Mutating a minibinder against a DUF479 protein

The target is a DUF479 domain-containing protein from Betaproteobacteria, and the binder has 77 residues. All structures and outcomes here come from computation, and none has been measured.

Target sequence: MNYLAHLFLSPHHEDWQLGSLLGDFIKGPINEQLKTVHGWNVVNGIKLHRKIDAFSGQSNIFKRSAARINPTYKRFSGILIDMYFDHIIAKHWSQLHETGLSEFSDYVYEVVLKDRPENPQNFRRVAQLIISEDWFRAYTSIDGITRQIERLGSRLKRGNALLGGAKDLSNQLSYFETDFFDFIREAEGFTKDYITKLELAPYSR

Starting design: MVDIRYRYNYTLAIFEDDGGVYQLWEDDNKVWVVDEDDEELPTYQNDDIDPVIVEFPNGDVYLIILDDDDVRVILIR

Predicted complex (target, then binder):
Amino acid sequence: MNYLAHLFLSPHHEDWQLGSLLGDFIKGPINEQLKTVHGWNVVNGIKLHRKIDAFSGQSNIFKRSAARINPTYKRFSGILIDMYFDHIIAKHWSQLHETGLSEFSDYVYEVVLKDRPENPQNFRRVAQLIISEDWFRAYTSIDGITRQIERLGSRLKRGNALLGGAKDLSNQLSYFETDFFDFIREAEGFTKDYITKLELAPYSR
Amino acid sequence: MVDIRYRYNYTLAIFEDDGGVYQLWEDDNKVWVVDEDDEELPTYQNDDIDPVIVEFPNGDVYLIILDDDDVRVILIR
Repeated sequence: MNYLAHLFLSPHHEDWQLGSLLGDFIKGPINEQLKTVHGWNVVNGIKLHRKIDAFSGQSNIFKRSAARINPTYKRFSGILIDMYFDHIIAKHWSQLHETGLSEFSDYVYEVVLKDRPENPQNFRRVAQLIISEDWFRAYTSIDGITRQIERLGSRLKRGNALLGGAKDLSNQLSYFETDFFDFIREAEGFTKDYITKLELAPYSR
Repeated sequence: MVDIRYRYNYTLAIFEDDGGVYQLWEDDNKVWVVDEDDEELPTYQNDDIDPVIVEFPNGDVYLIILDDDDVRVILIR
């Protein structure tokens, strides 16, 4: 799962949503210093992000989807499924969310534009790109997600291992759509339960 | 069985052991391995880096080798 799908599963709260995005930028164990620097709700968003990634790693539906990808991609198949699901959720957004994708995107752009000195510099740079290039709207088309796969692969040190990675999405779109809707149904149930656990956690920490 | 989950400017790998799923994080040559509950596994790494040794609760010991864009997870005990 990548940026848009994590935001979809997040509670509608700016700190949880910021944490959901920061999950790709904040590394290492969650400790007391992280909670002091970012605050409780942002850290819960980071926890949720990591829990969703772990859930996807155990999911038989996610594994089924990854198995459709050309085996030449090897360990990179999970990255491709993450990108495919962001395309599919953007394409079907109006069926999944009461707020339209453009309105939701504008809301998220305001959340990440807030100046927070604790945010990593690489996050601020990516947030600027997300906004200036309108990534969430671009995800609605296969051409848009293809460019994002190419961008990600161009950062690999040993050559672009993701080159041509949108081909399986184009050729098997209906299979990946079925996989996504099966997966997201289970992920929504799981994340709702986990969010409740986090909100009920006492201050005994 | 290693599945690389890339994000911008860092390496994240997801791998399975005995039905459990683990996340590997790297920052400035330091490595963390966490379970599904964000609990850190013991790791041992020499100052000169590569390889990293990880001990699992069941006694399994893995050697982790970072090679630019790739991660190898090798059971050694």

The binder sets its strands and loops against the target's helices and loops. On its first strand, Arg5 and Arg7 pair with target aspartates, and Tyr6 rests on target Phe76 and Leu156. Binder Trp25 and Trp32 cover the target loop around Lys27 and Pro29, while acidic binder residues meet target Arg50, Arg75 and Arg158.

The first candidate is Glu16→Leu, on the second strand, where the glutamate only grazes target Lys63. The result is a predicted gain, and the mutation is kept. Leu16 has no lasting contact, but the pose shifts and binder Ile4 and Tyr6 form backbone hydrogen bonds to target Arg75. The benefit is probably indirect.

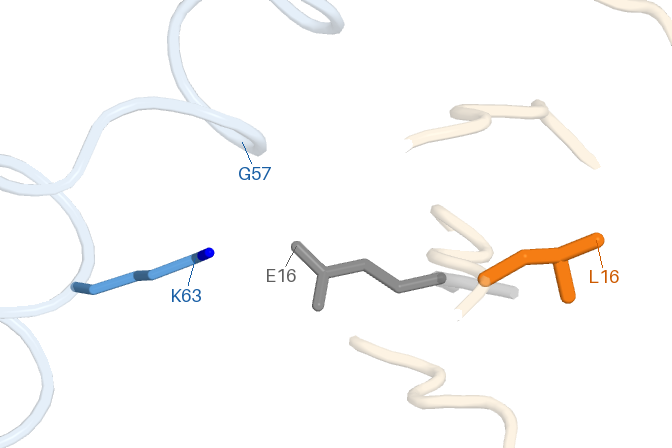
Glu16→Leu near target Gly57 and Lys63, with the old side chain gray, the new one orange and target residues blue. Each close-up shows one of several predicted models, with close polar atoms joined by dashes; only those that persist from model to model count as bonds in the text.

Next come Tyr6→His and Tyr10→His. Tyr6 now lies against target Arg75, Phe76 and Ile79, and Tyr10 against target Phe76, Ile79, Leu152, Arg155 and Leu156. The pair comes out far behind in the prediction, with no reliable pose. Smaller, more polar rings may cover this largely hydrophobic patch poorly, though the two effects cannot be separated.

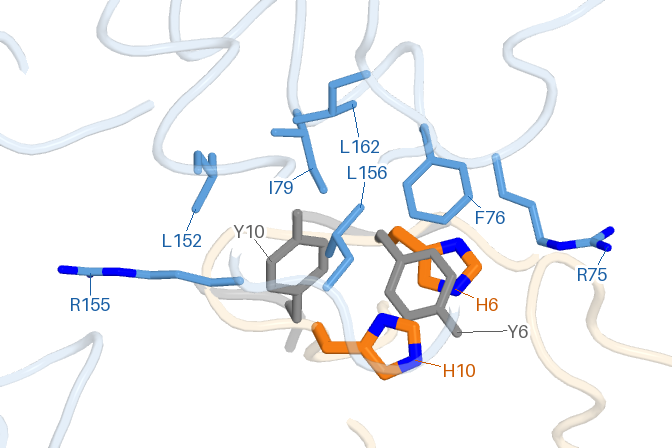
Tyr6→His and Tyr10→His with target Arg75, Phe76, Ile79, Leu152, Arg155 and Leu156.

Arg5→Gln is paired with Asp67→Leu. Arg5 hydrogen-bonds to target Ser77, and Asp67 forms a salt bridge with target Arg158. The predicted effect is positive, and both are carried forward. Gln5 keeps the hydrogen bond and leans on target Arg75, Leu67 loses steady contact, and binder Asp70 pairs with Arg75. Removing a positive charge near that arginine may be what helps.

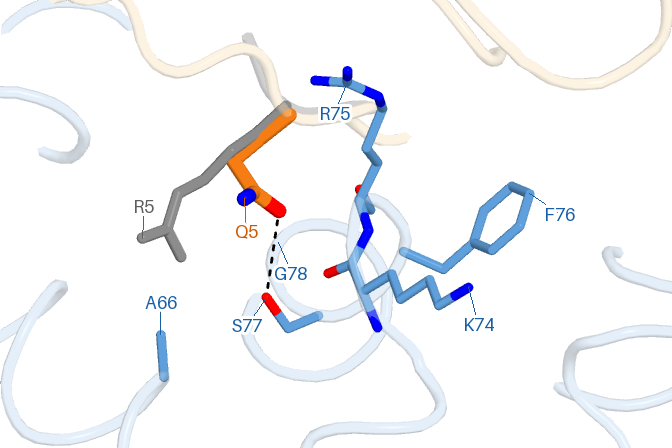
Arg5→Gln beside target Arg75, Phe76 and Ser77.

Asp38→Glu and Asp68→Ser alter two loops. Asp38 touches target Ile30 and pairs with target Arg50, while Asp68 pairs with target Lys157. A large predicted loss follows, and no placement of the binder can be trusted. Serine gives up a charge and glutamate reaches farther than aspartate, so either could upset an ion pair.

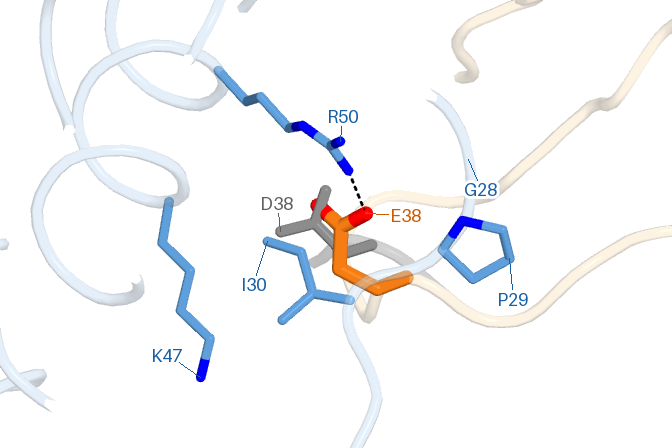
Asp38→Glu near target Ile30, Lys47 and Arg50.

Glu26→Asp and Asp37→Glu change length while preserving charge. The Glu26 backbone bonds to target Lys27, and Asp37 pairs with target Lys51. Together they are expected to hurt. The binder takes a different pose, with Asp26 just brushing target Pro29 and Glu37 holding no steady contact. Matching charge alone apparently does not preserve the fit.

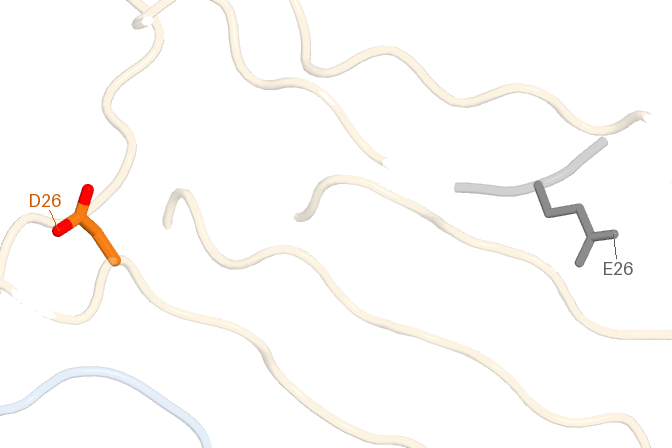
Glu26→Asp, with the old binder overlaid on the new pose and no target residue near enough to draw.

Val21→His replaces a third-strand residue that sits on target Ala54 and Gln58. It is computed to be unfavorable. His21 touches only Ala54, and binder Tyr6 loses its backbone bond to target Ile79. A polar ring seems to suit this helix surface less well than an aliphatic side chain.

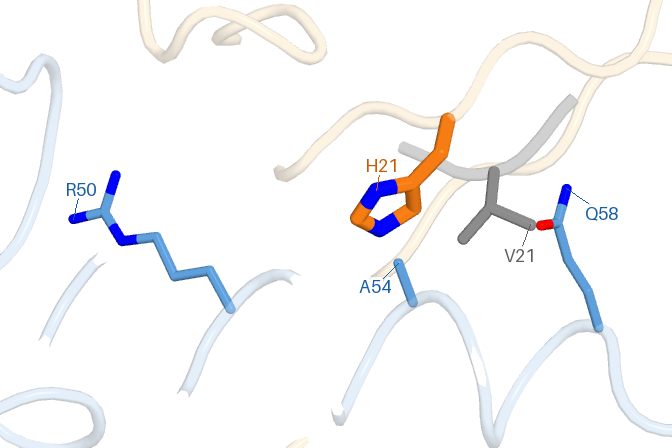
Val21→His facing target Arg50, Ala54 and Gln58.

Ala13→Leu and Val34→Ile enlarge two side chains. Ala13 has no regular partner, and Val34 rests on target Pro29. This candidate comes out ahead in the prediction and becomes the best design so far. Leu13 lightly reaches target Asp53 and Gly57, and Ile34 covers target Gly28 as well as Pro29. The added bulk plausibly fills gaps at either site or both.

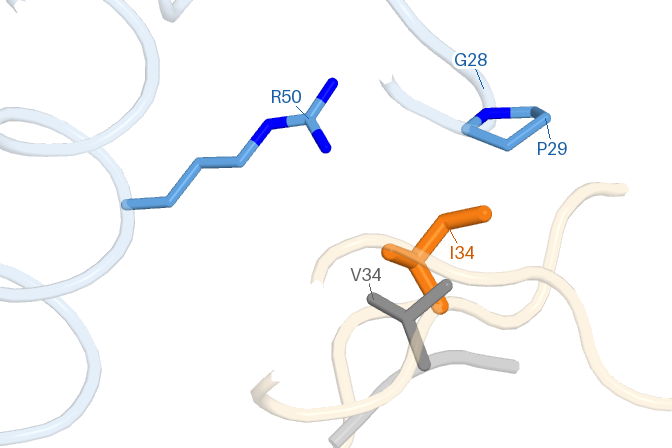
Val34→Ile beside target Gly28, Pro29 and Arg50.

Tyr6→Asp is combined with Gln23→Arg. Tyr6 packs along target Arg75, Phe76 and Ile79, and Gln23 bonds to the backbone of target Arg50. The predicted effect is strongly negative. Asp6 forms salt bridges with target Arg75 and Arg158 but loses Ile79 and its backbone bonds. Arg23 pairs with target Asp53, close to the like charge of Arg50. The new ion pairs apparently fail to replace the lost packing and backbone bonds.

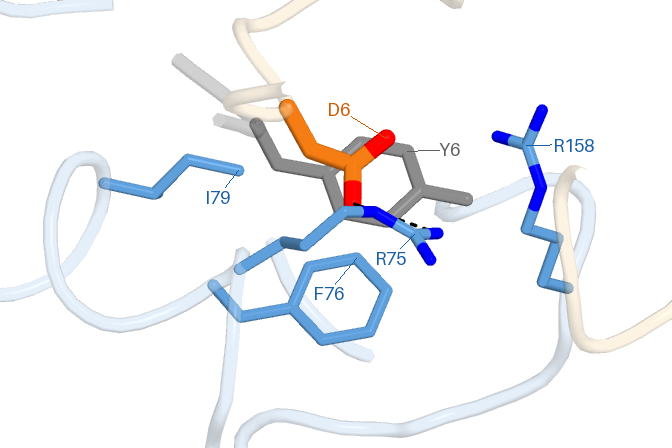
Tyr6→Asp among target Arg75, Phe76, Ile79 and Arg158.

Glu40→Asp and Val71→Asp change residues that touch target Pro29 and Arg75, respectively. They are expected to hurt badly. Asp40 stays on Pro29, while Asp71 lies against target Phe76. A carboxylate beside that hydrophobic ring is the likelier cause, though it is not tested alone.

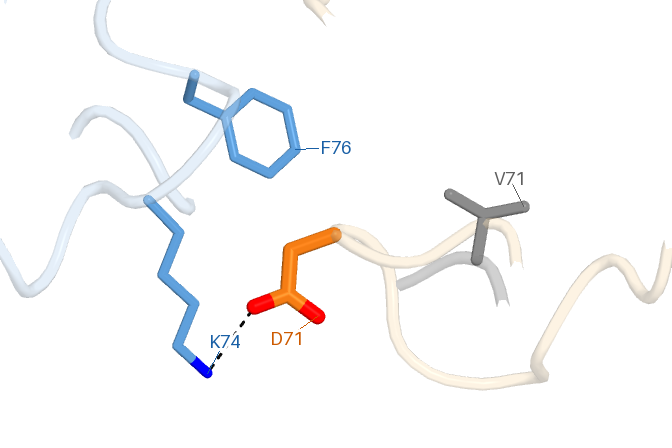
Val71→Asp near target Lys74 and Phe76, with the old binder overlaid on the new pose.

Arg7→Tyr comes with Asp38→Ser. Arg7 pairs with target Asp82, bonds to target Asp53 and Ser56, and lies on target Phe62 and Gly78. Asp38 pairs with target Arg50. The candidate falls far behind in the prediction. Tyr7 keeps only Phe62, and Ser38 reduces its salt bridge to a hydrogen bond. Losing the arginine's polar network probably matters most, but the mutations are not separated.

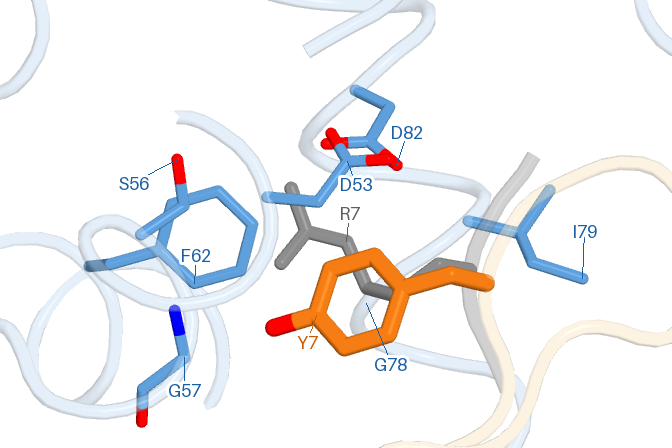
Arg7→Tyr among target Asp53, Ser56, Phe62, Gly78 and Asp82.

Val21→Ile and Gln23→Arg share the third strand, where Val21 contacts target Ala54 and Gln58, and Gln23 contacts target Arg50. The prediction is essentially unchanged, and neither is adopted. Ile21 preserves the valine's contacts. For Arg23, attraction to target Asp53 may offset repulsion from Arg50.

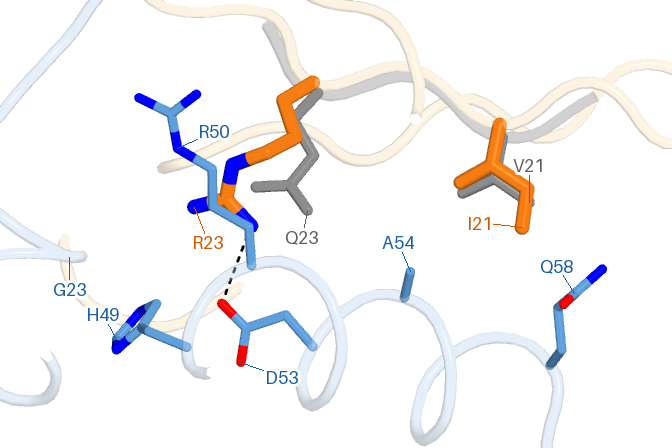
Val21→Ile and Gln23→Arg facing target Arg50, Asp53, Ala54 and Gln58.

Ile4→Arg, Gln5→Met, Phe15→Val and Asp38→Asn arrive together. Ile4 bonds through its backbone to target Arg75, Gln5 skims target Gly57 and Arg75, Phe15 covers target Gly57 and Gln58, and Asp38 pairs with target Arg50. The predicted effect is about neutral, so the best design so far stands. In a shifted pose, Arg4 bonds to Gly57 near target Lys63, Met5 lies on Arg75, Val15 keeps only Gly57, and Asn38 keeps only target Ile30. Gains and losses may cancel, and the Arg50 salt bridge appears dispensable in this pose.

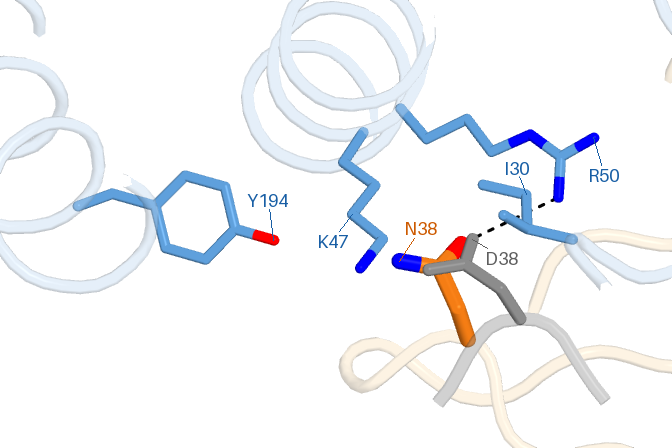
Asp38→Asn near target Ile30, Lys47, Arg50 and Tyr194.

Another candidate joins Tyr8→Gly, Gln23→Arg, Ile34→Phe and Leu67→Glu. Tyr8 makes broad contact, including target Met1, Asp24, Asp82, Met83 and Leu152. Gln23 touches target Arg50, Ile34 touches target Gly28 and Pro29, and Leu67 has no steady partner. The set is computed to be favorable and is carried forward. Gly8 retains just a backbone bond to Asp82, but binder Asn9 gains backbone bonds to target Asp24 and Lys27. Arg23 bonds to the Lys27 backbone, Phe34 sits on Pro29, and Glu67 stays free. Glycine may let the loop settle closer, although no single mutation can be credited.

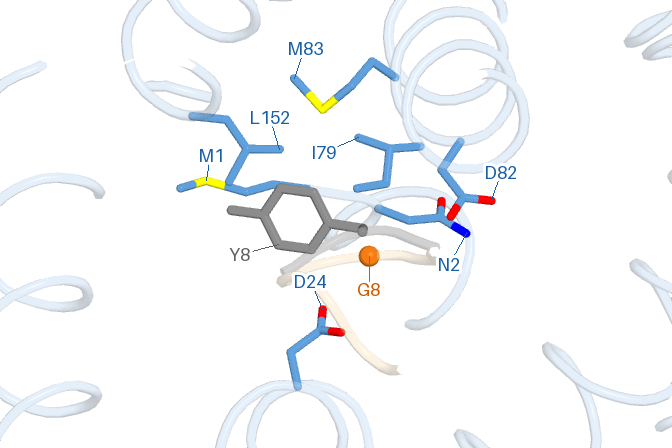
Tyr8→Gly among target Met1, Asp24, Asp82, Met83 and Leu152.

Tyr6→Asp is tried with Phe34→Ile. The tyrosine still lies on target Arg75, Phe76 and Ile79, and Phe34 on target Pro29. The predicted loss is large. Asp6 pairs with Arg75 but drops the backbone bond to Ile79, and Ile34 regains target Gly28. The pose shifts and binder Gly8 and Asn9 lose backbone bonds, suggesting that the disturbance spreads into the loop.

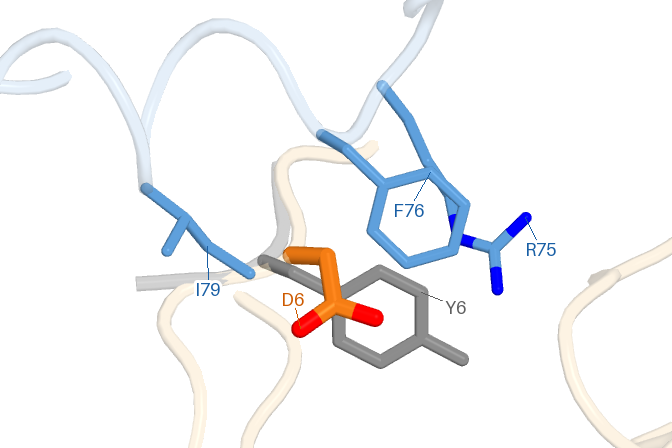
Tyr6→Asp with target Arg75, Phe76 and Ile79.

Tyr6→Asp is then made alone, removing the ring from the same patch. It comes out behind in the prediction. Asp6 still touches these target residues and pairs with Arg75, yet the backbone bond to Ile79 disappears, as does the one from binder Gly8 to target Asp82. This isolates a cost at position 6, probably because a short, charged side chain covers the hydrophobic surface poorly.

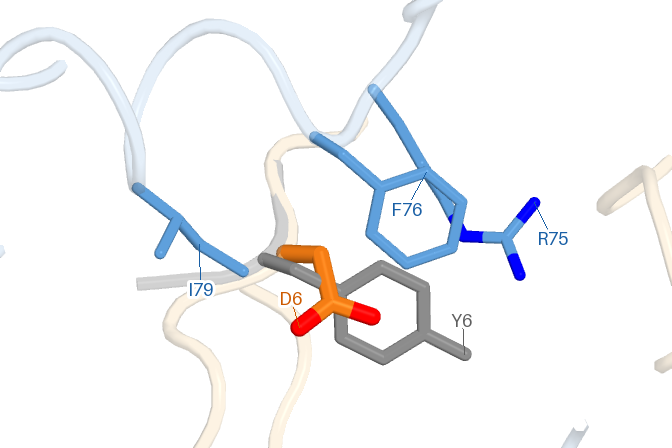
Tyr6→Asp alone, beside target Arg75, Phe76 and Ile79.

Leu12→Phe changes a second-strand residue with no consistent target contact. The predicted effect is negative. Phe12 reaches target Arg75, but binder Tyr6 loses its bond to target Ile79, and binder Arg7 leaves target Phe62 and Gly78. The larger ring may displace the first strand.

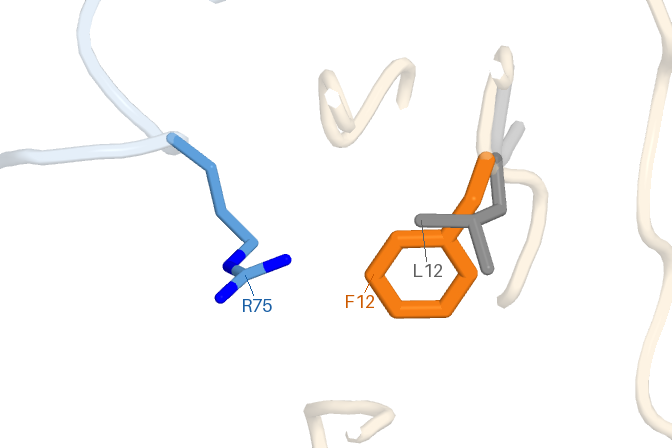
Leu12→Phe next to target Arg75.

Val71→Ile enlarges a seventh-strand residue whose backbone bonds to target Arg75. The prediction hardly moves, and valine stays. Ile71 makes the same bond, as expected for a similar branched side chain.

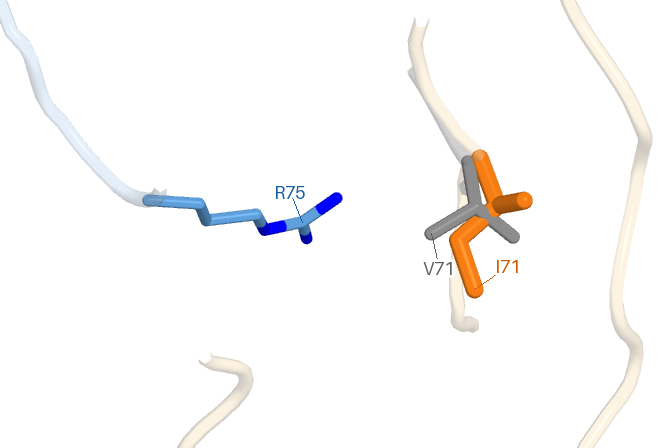
Val71→Ile next to target Arg75.

Tyr6→Asp is paired with Glu26→Ile. Tyr6 holds its patch on target Arg75, Phe76 and Ile79, while Glu26 now has no stable contact. The pair is computed to be strongly unfavorable. Asp6 keeps its backbone bonds but forms no salt bridge, and binder Gly8 again releases target Asp82. The loss exceeds that of Asp6 alone, which the contacts do not clearly explain, since Ile26 also has no partner.

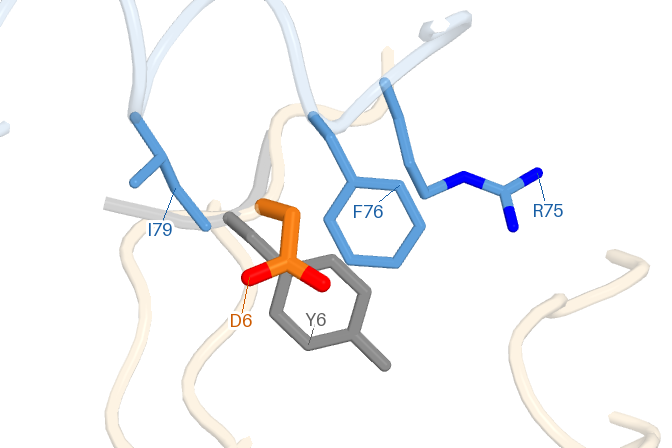
Tyr6→Asp against target Arg75, Phe76 and Ile79.

The best design overall carries Arg5→Gln, Tyr8→Gly, Ala13→Leu, Glu16→Leu, Gln23→Arg, Val34→Phe and Asp67→Glu. It comes out far ahead of the start in the prediction, with a confidently modelled interface.

Final design: MVDIQYRGNYTLLIFLDDGGVYRLWEDDNKVWVFDEDDEELPTYQNDDIDPVIVEFPNGDVYLIILEDDDVRVILIR

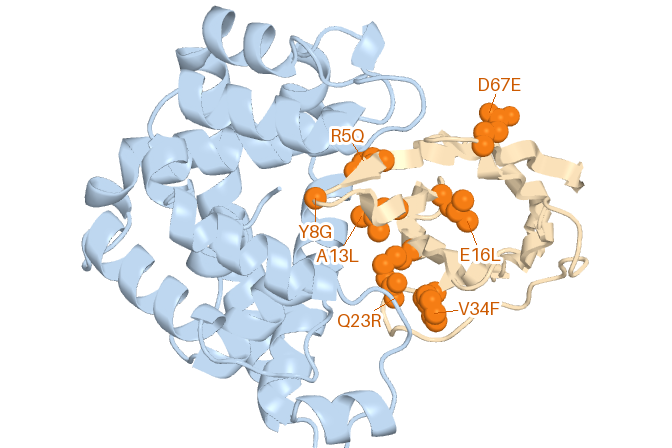
The final complex, with the target pale blue, the binder pale orange and side chains that differ from the start as orange spheres.

The predictions favor a binder that covers the target patch around Phe76, Ile79, Leu152 and Leu156 with tyrosines at positions 6 and 10, supported by backbone bonds to target Arg75 and Ile79. The evidence is clearest at position 6. They also favor keeping Arg7 between target Asp53 and Asp82, valine or isoleucine at 21 and 71, and a hydrophobic residue at 34 over target Pro29. Glycine suits position 8 in combination with the other changes, and acidic binder residues at 36, 38 and 70 complement target Lys51, Arg50 and Arg75.

The predictions disfavor aspartate at 6, histidine at 21 and phenylalanine at 12, and less certainly aspartate at 71 or the loss of Arg7. An added contact or salt bridge is not expected to help if it unsettles the first strand and its loop.